Engineer: The target is a DUF5615 family PIN-like protein from Truepera sp.

Target sequence: MKFLTDEHIPPALLRGLLRERPKLDIAEVRKAGLVGKPDPLILERAAAEGRILITRDVSTMPDYAYARVKAGLPMPGVFIWRRKASIGEVLASLLLITAVSQEEEWDQQVIYVPLD

Starting antibody Fv, each chain numbered sequentially: VH: DVQLQESGPSLVKPSQTLSLTCSVTGDSIKYDNWSWIRKFPGNRLEYMGYVSHKGKAEYNPSLKSRISITRDTSKNQYYLDLNSVTTEDTATYYCANNKHYYWGQGTLVTVSA VL: DIVLTQSPATLSVTPGNSVSLSCRASQSIVDNLHWYQQKSHESPRLLIKYADDLESGIPSRFSGSGSGTDFTLSINSVETEDFGMYFCQQSEEDLWTFGGGTKLEIK

Co-folded model of the target and the binder:
Amino acid sequence: MKFLTDEHIPPALLRGLLRERPKLDIAEVRKAGLVGKPDPLILERAAAEGRILITRDVSTMPDYAYARVKAGLPMPGVFIWRRKASIGEVLASLLLITAVSQEEEWDQQVIYVPLD
Amino acid sequence: DVQLQESGPSLVKPSQTLSLTCSVTGDSIKYDNWSWIRKFPGNRLEYMGYVSHKGKAEYNPSLKSRISITRDTSKNQYYLDLNSVTTEDTATYYCANNKHYYWGQGTLVTVSA
Amino acid sequence: DIVLTQSPATLSVTPGNSVSLSCRASQSIVDNLHWYQQKSHESPRLLIKYADDLESGIPSRFSGSGSGTDFTLSINSVETEDFGMYFCQQSEEDLWTFGGGTKLEIK
């Protein structure tokens, strides 16, 4: 399962994911020269690399992700950190998702983590 | 690189409307939320409100009857209008990006008779 | 409204010593707390995002900690360039609020 994390995802989340799942392929907006880029460009980059986007941007990113789905454009998936969720809750939810699902299940999906 | 620059009058008379422009360069304002914040004498910061990526505004309730925040994506600018100003509106006014926390340099506006 | 209370209002320190600045929220904001430095006649400069995530380009002598309602900004071995105002800001809600600030000054 391949991820792209936005610039607001704390490094501690990535360390927690990789500690439990060392083979996860995680790219970072911070390291890819994408800091400060608009949401549509971030989504396009994620789609081009076949990556599920993990984001804390609850205010704008969902709209642009849904717009890609409505337009029939590639969108491997978007996982949105719920506004009131702790890092531990999000980490636990992501680890569960990686353990019990296939990457393809999230194609064209916008979901909020932690799961209900 | 995204840059924000406030412009407008430095002196406004009581009861008039304070109108400021934030000019944004380096990226389009279309995709993010954009704020106005002010700093009073004595270093108190007050969040005034924002205009969203959909062009809708949300305001601090204390200002709601007097404030308007709008944008013009063709000029890559957004605006503050504050009506019926008093000397208590004397402050340094900042524009800011809500996603990346970029701030303008600020512009001092004095409200004086 | 989420009220952020900063303490102390003024903190005097000799360069080389370490300090901690406090920000307390009136309700839980989880980790949605950001720290800024502002020097005279400058815009606020973001230091730390989400309680403990150091912004790129900020010296490692700055660090943040806390969650829920109690947050701390620490400066290890204060340098003369660090004097100025420090503000906390919450983003738990779309309408931000700011703390009253802490002035860091030379002792």
């Amino acid at each position: 399962m391949k991820f792209l994390t936005d610039e607001h995802i704390p490094p501690a989340l990535l360390r927690g994911l990789l500690r439990e799942r060392p083979k996860l392929d995680i790219a970072e907006v911070r390291k890819a020269g994408l800091v400060g880029k608009p949401d549509p460009l971030i989504l396009e980059r994620a789609a081009a690399e076949g990556r599920i986007l993990i984001t804390r941007d609850v205010s704008t990113m969902p709209d642009y992700a849904y717009a890609r789905v409505k337009a029939g454009l590639p969108m491997p998936g978007v996982f949105i950190w719920r506004r009131k969720a702790s890092i531990g809750e999000v980490l636990a939810s992501l680890l569960l998702i990686t353990a019990v699902s296939q990457e393809e299940e999230w194609d064209q999906q916008v979901i909020y983590v932690p799961l209900d | 690189d995204v840059q924000l620059q406030e412009s407008g009058p430095s002196l406004v008379k009581p009861s008039q409307t304070l109108s400021l422009t934030c000019s944004v360069t380096g990226d389009s304002i279309k995709y993010d939320n954009w704020s106005w914040i002010r700093k009073f004498p004595g270093n108190r910061l007050e969040y005034m409100g924002y205009v969203s990526h959909k062009g809708k505004a949300e305001y601090n309730p204390s200002l709601k009857s007097r404030i308007s925040i709008t944008r013009d994506t063709s000029k890559n600018q957004y605006y503050l209008d504050l009506n019926s100003v008093t000397t208590e509106d004397t402050a340094t006014y900042y524009c800011a990006n809500n996603k990346h926390y970029y701030w303008g340099q600020g512009t001092l506006v004095t409200v004086s008779a | 409204d989420i009220v952020l209370t900063q303490s102390p209002a003024t903190l005097s320190v000799t360069p080389g010593n370490s300090v901690s600045l406090s920000c307390r929220a009136s309700q839980s904001i989880v980790d949605n707390l950001h720290w800024y430095q502002q020097k005279s006649h400058e815009s606020p400069r973001l230091l730390i995002k989400y309680a403990d995530d150091l912004e790129s380009g900020i010296p490692s002598r700055f660090s943040g900690s806390g969650s829920g309602t109690d947050f701390t900004l620490s400066i290890n071995s204060v340098e003369t360039e660090d004097f100025g105002m420090y503000f906390c800001q919450q983003s738990e809600e779309d309408l931000w609020t700011f703390g009253g600030g802490t002035k860091l000054e030379i002792k």

Analyst: All structures and binding effects here are model predictions, and experiments might show otherwise.

Engineer: With H: and L: marking the heavy and light chains, and no prefix for the target, the first mutant has tryptophan in place of H:Tyr31. That CDR-H1 tyrosine rests against Pro38, Pro40 and Tyr64. Rate its predicted effect: helps, hurts, or neutral?

Analyst: Neutral. Tryptophan keeps those contacts and adds a backbone hydrogen bond with Tyr64, while H:His100 stops packing against Glu7. Either aromatic ring seems to suit this surface. The parent sequence stays.

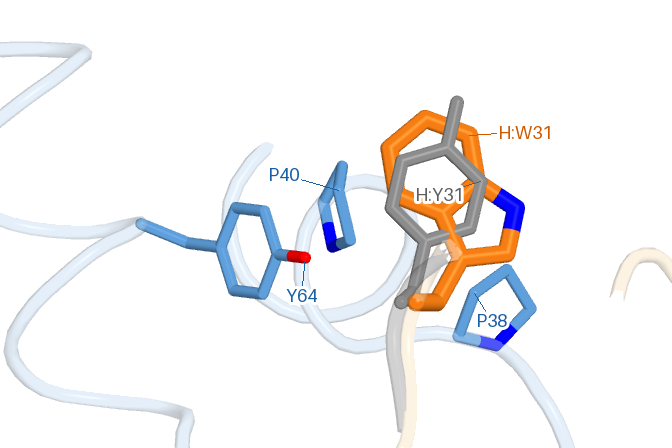
Tryptophan in place of H:Tyr31 beside Pro38, Pro40 and Tyr64, with the old side chain gray, the new one orange and target residues blue. These views use one predicted model apiece and draw its polar contacts as dashes; only those that persist from model to model count as bonds in the text.

Engineer: H:His100 in CDR-H3 hydrogen-bonds to Glu7 and lies against it and Gly36. Does aspartate in its place reduce predicted binding?

Analyst: Yes, sharply, and the mutant cannot be placed reliably on the target. A carboxylate beside Glu7 probably turns a hydrogen bond into repulsion. Histidine stays.

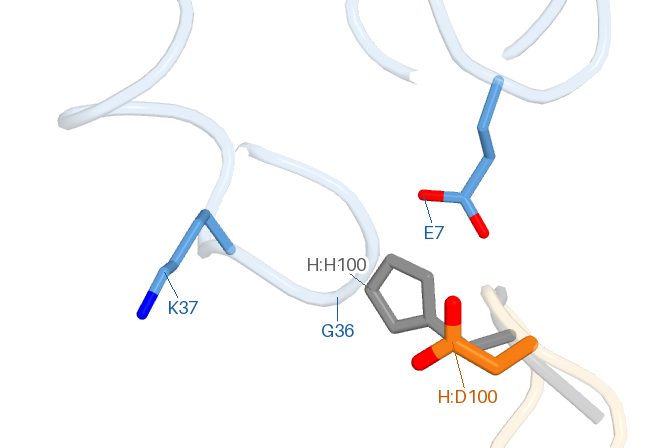
Aspartate in place of H:His100, overlaid on the earlier pose, with Glu7, Gly36 and Lys37.

Engineer: H:Asp32 in CDR-H1 sits near the like-charged Asp39. Briefly: leucine in its place, and predicted binding?

Analyst: Essentially no effect, so aspartate remains. Leucine removes the like-charge pairing but finds no lasting contact, and H:His100 again loses its packing on Glu7. Any repulsion there apparently costs little.

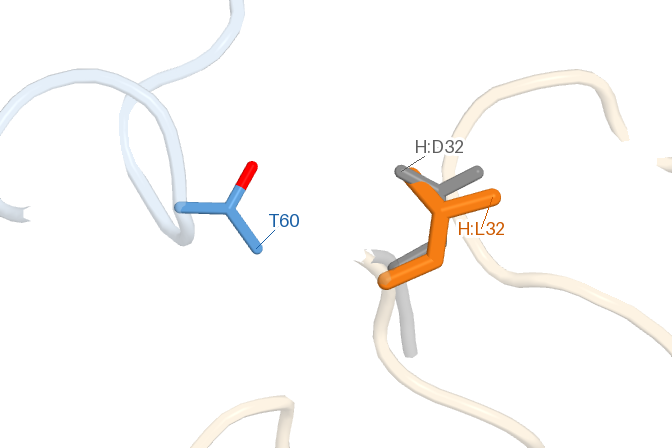
Leucine in place of H:Asp32, shown with Thr60.

Engineer: L:Asp31 in CDR-L1 forms a salt bridge with Arg56. Is the interaction likely to be reinforced by tryptophan in its place?

Analyst: No, it is predicted to be badly undermined, with no dependable pose. Tryptophan cannot supply the negative charge and may be too bulky as well. The change is dropped.

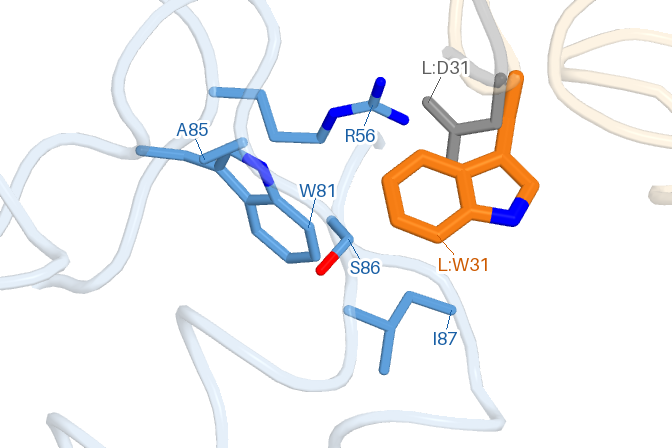
Tryptophan in place of L:Asp31, with Arg56, Trp81, Ala85, Ser86 and Ile87.

Engineer: L:Tyr50 in CDR-L2 lies against His8 and Arg56. If a mutant with aspartate in its place were made, would it lose grip?

Analyst: Yes, its grip is predicted to loosen. Aspartate hydrogen-bonds to His8, but the ring's packing is gone, and L:Lys49 loses its bond to the Glu7 backbone amid other shifts. A short polar group seems a poor substitute for a broad surface. Tyrosine stays.

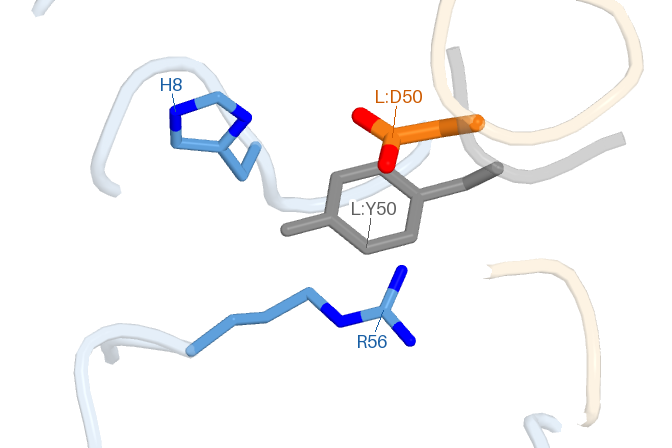
Aspartate in place of L:Tyr50, with His8 and Arg56.

Engineer: Now rate arginine in place of the same L:Tyr50: helps, hurts, or neutral?

Analyst: Neutral in the predictions, and not adopted. Arginine packs against His8 and hydrogen-bonds to it, though it brings positive charge near Arg56, and H:Lys99 loses its backbone bond with His8. Its long side chain may cover enough of His8 to stand in for the ring.

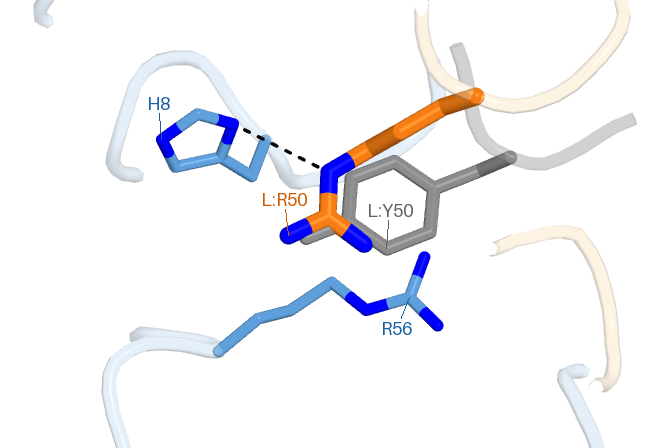
Arginine in place of L:Tyr50, with His8 and Arg56.

Engineer: H:Asp27 in CDR-H1 touches Pro38. Does tyrosine in its place reduce predicted binding?

Analyst: No, it increases it greatly, and this mutant becomes the parent sequence. Tyrosine also meets Pro38, while H:His100 trades its packing on Glu7 for a hydrogen bond to the Lys37 backbone. An aromatic face plausibly suits proline better than a carboxylate does, though the contacts hardly explain so large a gain.

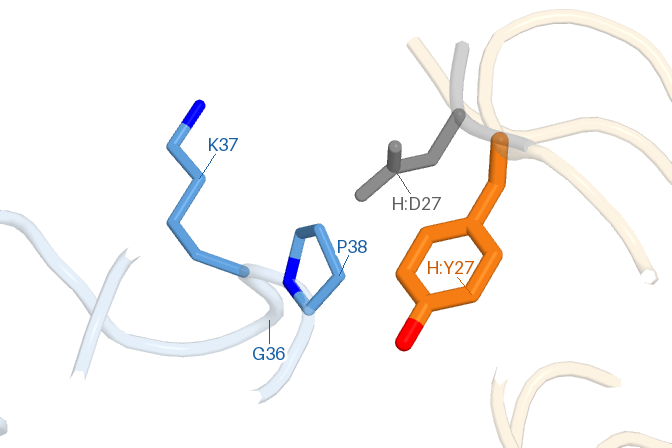
Tyrosine in place of H:Asp27, with Gly36, Lys37 and Pro38.

Engineer: In this parent sequence, L:Tyr50 still lies against His8 and Arg56. Briefly: aspartate in its place here, and predicted binding?

Analyst: Impairs it severely, so it is dropped. The hydrogen bond to His8 again replaces the packing, and bonds from L:Lys49 to the Glu7 backbone and L:Asn32 to the Arg83 backbone disappear. The ring may help seat the surrounding light chain.

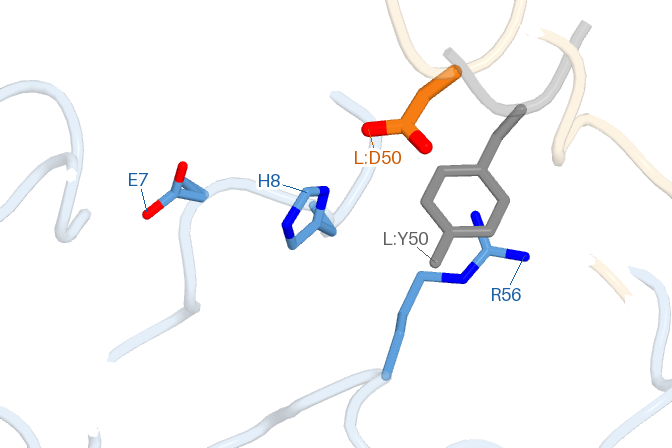
Aspartate in place of L:Tyr50, with Glu7, His8 and Arg56.

Engineer: Is the interaction likely to be reinforced by valine in place of that tyrosine?

Analyst: No, the model has it strongly undermined. Valine only grazes His8 and Arg56, and L:Asn32 again loses its bond to Arg83. Hydrophobic character without reach appears insufficient. Tyrosine stays.

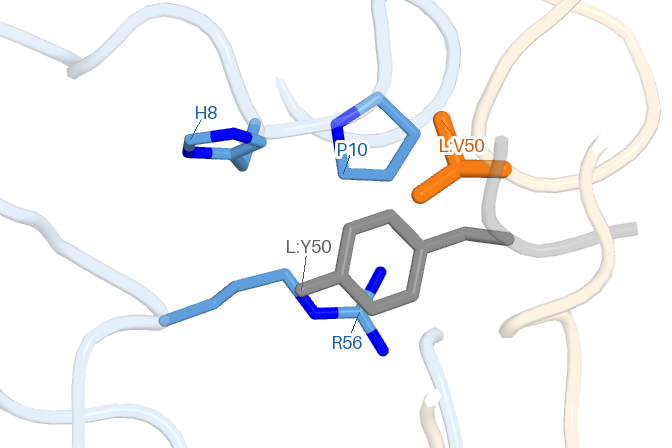
Valine in place of L:Tyr50, with His8, Pro10 and Arg56.

Engineer: L:Asp94 in CDR-L3 makes a salt bridge with Arg83. Would a mutant with tyrosine in its place lose grip?

Analyst: Yes, a looser grip is expected. Tyrosine settles against Ser59 and Arg83, L:Ser91 gains a backbone bond with Arg83, and L:Glu93 pairs with Lys84. Together these apparently fail to repay the lost salt bridge, so aspartate remains.

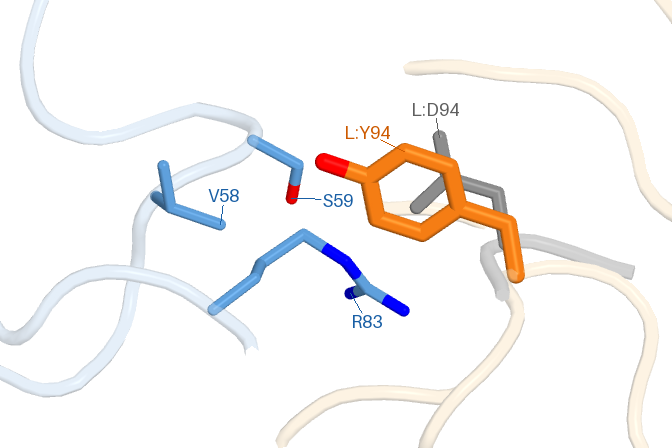
Tyrosine in place of L:Asp94, with Val58, Ser59 and Arg83.

Engineer: L:Asp53 in CDR-L2 forms a salt bridge with Arg30, on a target helix. Rate glutamate in its place: helps, hurts, or neutral?

Analyst: Hurts, by a large predicted margin, and it is dropped. The salt bridge survives, but L:Lys49 and L:Asn32 lose their bonds to the target's backbone, and L:Val30 leaves Ser86. Keeping the bridge with a longer side chain might displace the light chain, though that is uncertain.

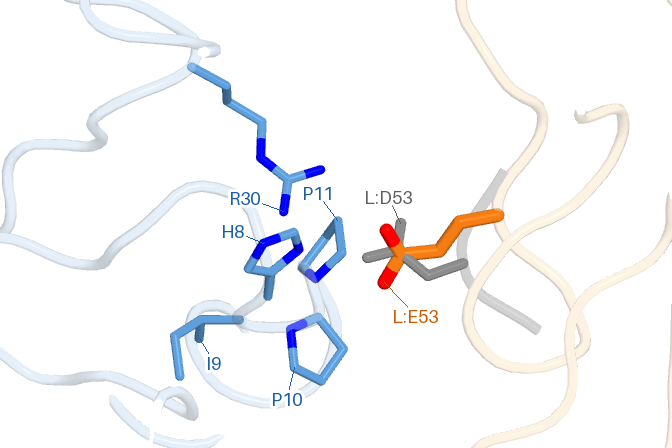
Glutamate in place of L:Asp53, with His8, Ile9, Pro10, Pro11 and Arg30.

Engineer: H:Tyr101 in CDR-H3 just brushes His8. Does leucine in its place reduce predicted binding?

Analyst: Yes, greatly. Leucine makes no persistent contact, H:Lys99 shifts its packing from Asp57 to Asp39, and L:Lys49 and L:Asn32 lose the same bonds. So faint an original contact cannot explain this; perhaps the ring supports the loop or the pairing of the chains. It stays.

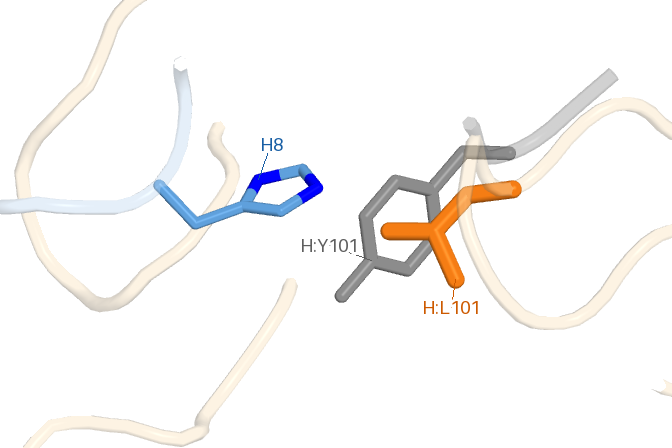
Leucine in place of H:Tyr101, with His8.

Engineer: L:Asn32 in CDR-L1 hydrogen-bonds to the Arg83 backbone. Briefly: aspartate in its place, and predicted binding?

Analyst: Impairs it, so asparagine remains. Aspartate gives up that bond for a salt bridge with Arg56. Its carboxylate cannot donate a hydrogen bond as the amide can, and since L:Asp31 already pairs with Arg56, another partner may add little.

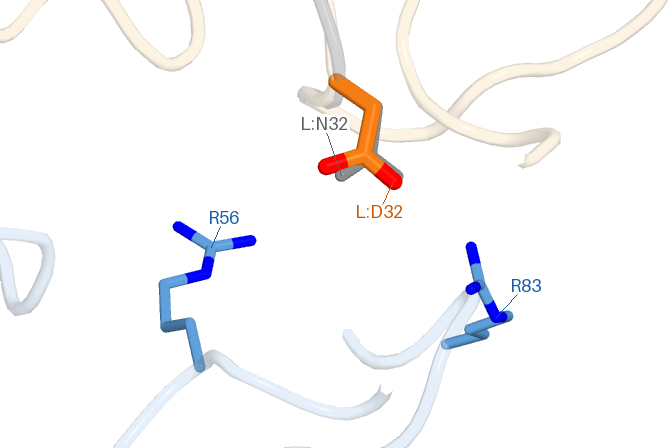
Aspartate in place of L:Asn32, with Arg56 and Arg83.

Engineer: Back to L:Asp53, the partner of Arg30. Is the interaction likely to be reinforced by tyrosine in its place?

Analyst: Yes, it is predicted to be reinforced, and this becomes the parent sequence. The salt bridge goes, but tyrosine hydrogen-bonds to the Glu7 backbone and lies along His8, Ile9, Pro10 and Pro11. H:Tyr101 now packs against His8, and L:Lys49 is no longer close to the like-charged Arg30. Covering this largely nonpolar stretch seems worth more than the charge pair.

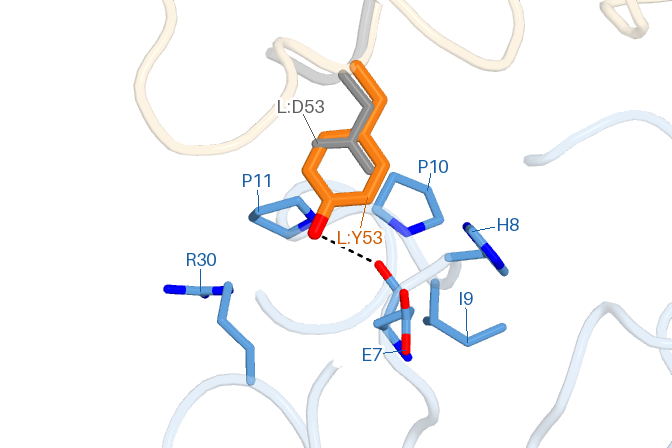
Tyrosine in place of L:Asp53, with Glu7, His8, Ile9, Pro10, Pro11 and Arg30.

Engineer: H:Tyr27 rests on Pro38. If aspartate were put back in its place, would this mutant lose grip?

Analyst: No, its predicted grip stays about the same. Aspartate only skims Gly36, Lys37 and Pro38, and H:His100 and H:Tyr102 lose bonds to that loop's backbone, so the contacts do not explain the tie. Tyrosine's earlier advantage may depend on the background, which now includes L:Tyr53. The parent sequence keeps H:Tyr27.

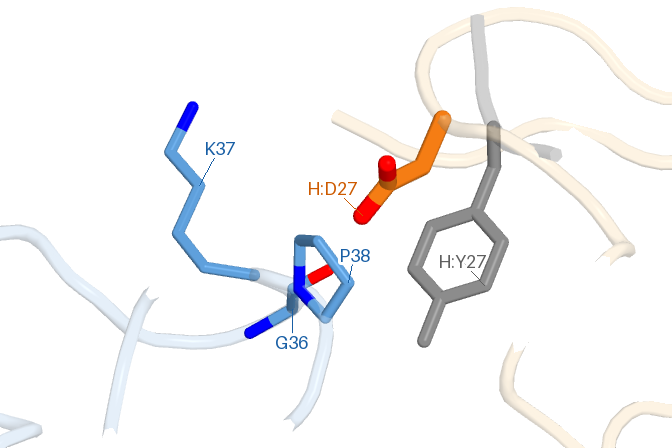
Aspartate in place of H:Tyr27, with Gly36, Lys37 and Pro38.

Engineer: Rate serine in place of L:Tyr50, the ring against His8 and Arg56: helps, hurts, or neutral?

Analyst: Hurts, in the model, so tyrosine stays. Serine hydrogen-bonds to Arg56 but packs against neither residue. Like aspartate and valine, it is probably too short to cover His8, which tyrosine and arginine both manage.

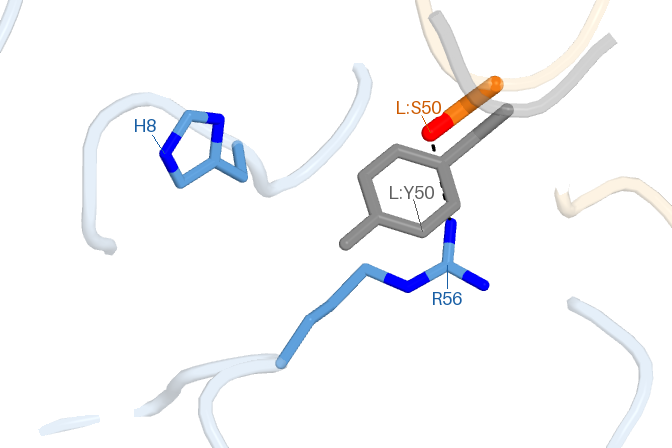
Serine in place of L:Tyr50, with His8 and Arg56.

Engineer: L:Val30 in CDR-L1 sits against Lys84. Does leucine in its place reduce predicted binding?

Analyst: Yes, substantially, and it is dropped. Leucine still touches Lys84, but both L:Asn32 and L:Glu92 lose backbone hydrogen bonds with Arg83. The larger side chain may nudge this target loop out of position.

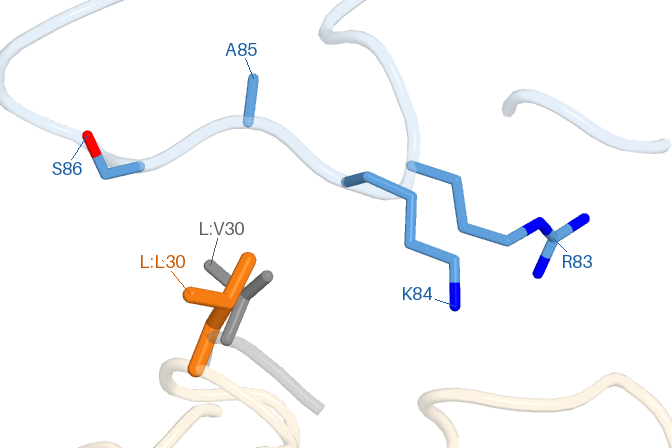
Leucine in place of L:Val30, with Arg83, Lys84, Ala85 and Ser86.

Engineer: L:Glu92 in CDR-L3 has that backbone bond with Arg83 and a salt bridge with Lys84. Briefly: leucine in its place, and predicted binding?

Analyst: Improves it, and the change is kept. Leucine preserves the backbone bond and packs against Arg83. Contact with arginine's hydrocarbon stem plausibly outweighs a bridge to a flexible lysine.

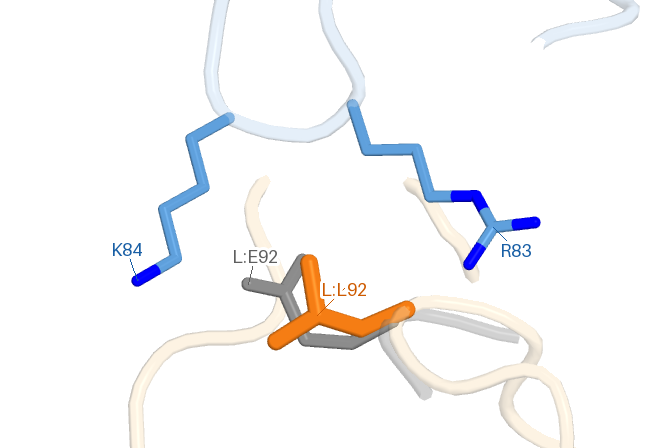
Leucine in place of L:Glu92, with Arg83 and Lys84.

Engineer: Which design is best overall?

Analyst: That last mutant, carrying H:Tyr27, L:Tyr53 and L:Leu92. It is predicted to bind far better than the start, with a confidently modelled interface.

Its sequence: VH: DVQLQESGPSLVKPSQTLSLTCSVTGYSIKYDNWSWIRKFPGNRLEYMGYVSHKGKAEYNPSLKSRISITRDTSKNQYYLDLNSVTTEDTATYYCANNKHYYWGQGTLVTVSA VL: DIVLTQSPATLSVTPGNSVSLSCRASQSIVDNLHWYQQKSHESPRLLIKYADYLESGIPSRFSGSGSGTDFTLSINSVETEDFGMYFCQQSLEDLWTFGGGTKLEIK

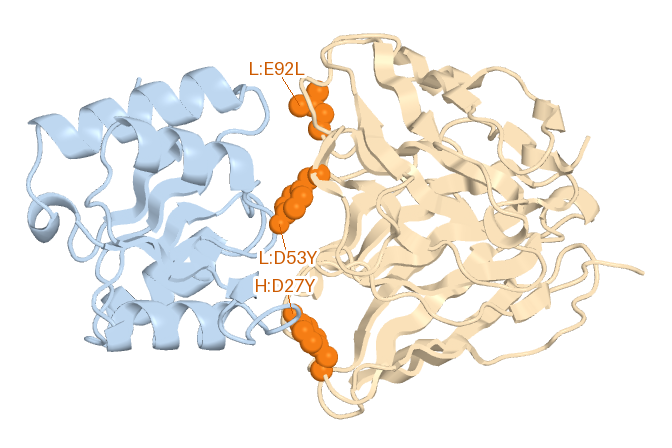
The final complex, with the target pale blue, the binder pale orange and side chains that differ from the start as orange spheres.

Engineer: What does this target want from a binder?

Analyst: The predictions favor broad side chains over the stretch from Glu7 to Pro11: tyrosine at L:53, and tyrosine or arginine at L:50. They also favor keeping H:Tyr101, and H:His100 beside Glu7. The Pro38, Pro40 and Tyr64 surface takes either tested aromatic at H:31, while tyrosine at H:27 helps in one background and is dispensable in another.

Arg56 and Arg83 are best served by L:Asp31 and L:Asp94, and the Arg83 loop also by L:Asn32, compact L:Val30 and nonpolar L:Leu92. H:Lys99 pairs with Asp39 and Asp57, and H:His53 and H:Lys54 meet Asp63, though no mutant tests those positions.

The predictions argue against an acid at H:100 or L:32, short side chains at L:50, glutamate at L:53, leucine at H:101, and extra bulk at L:30 or L:31. Salt bridges are best judged individually: those from L:Asp31 and L:Asp94 look worth keeping, while those from L:53 and L:92 are better traded for close packing.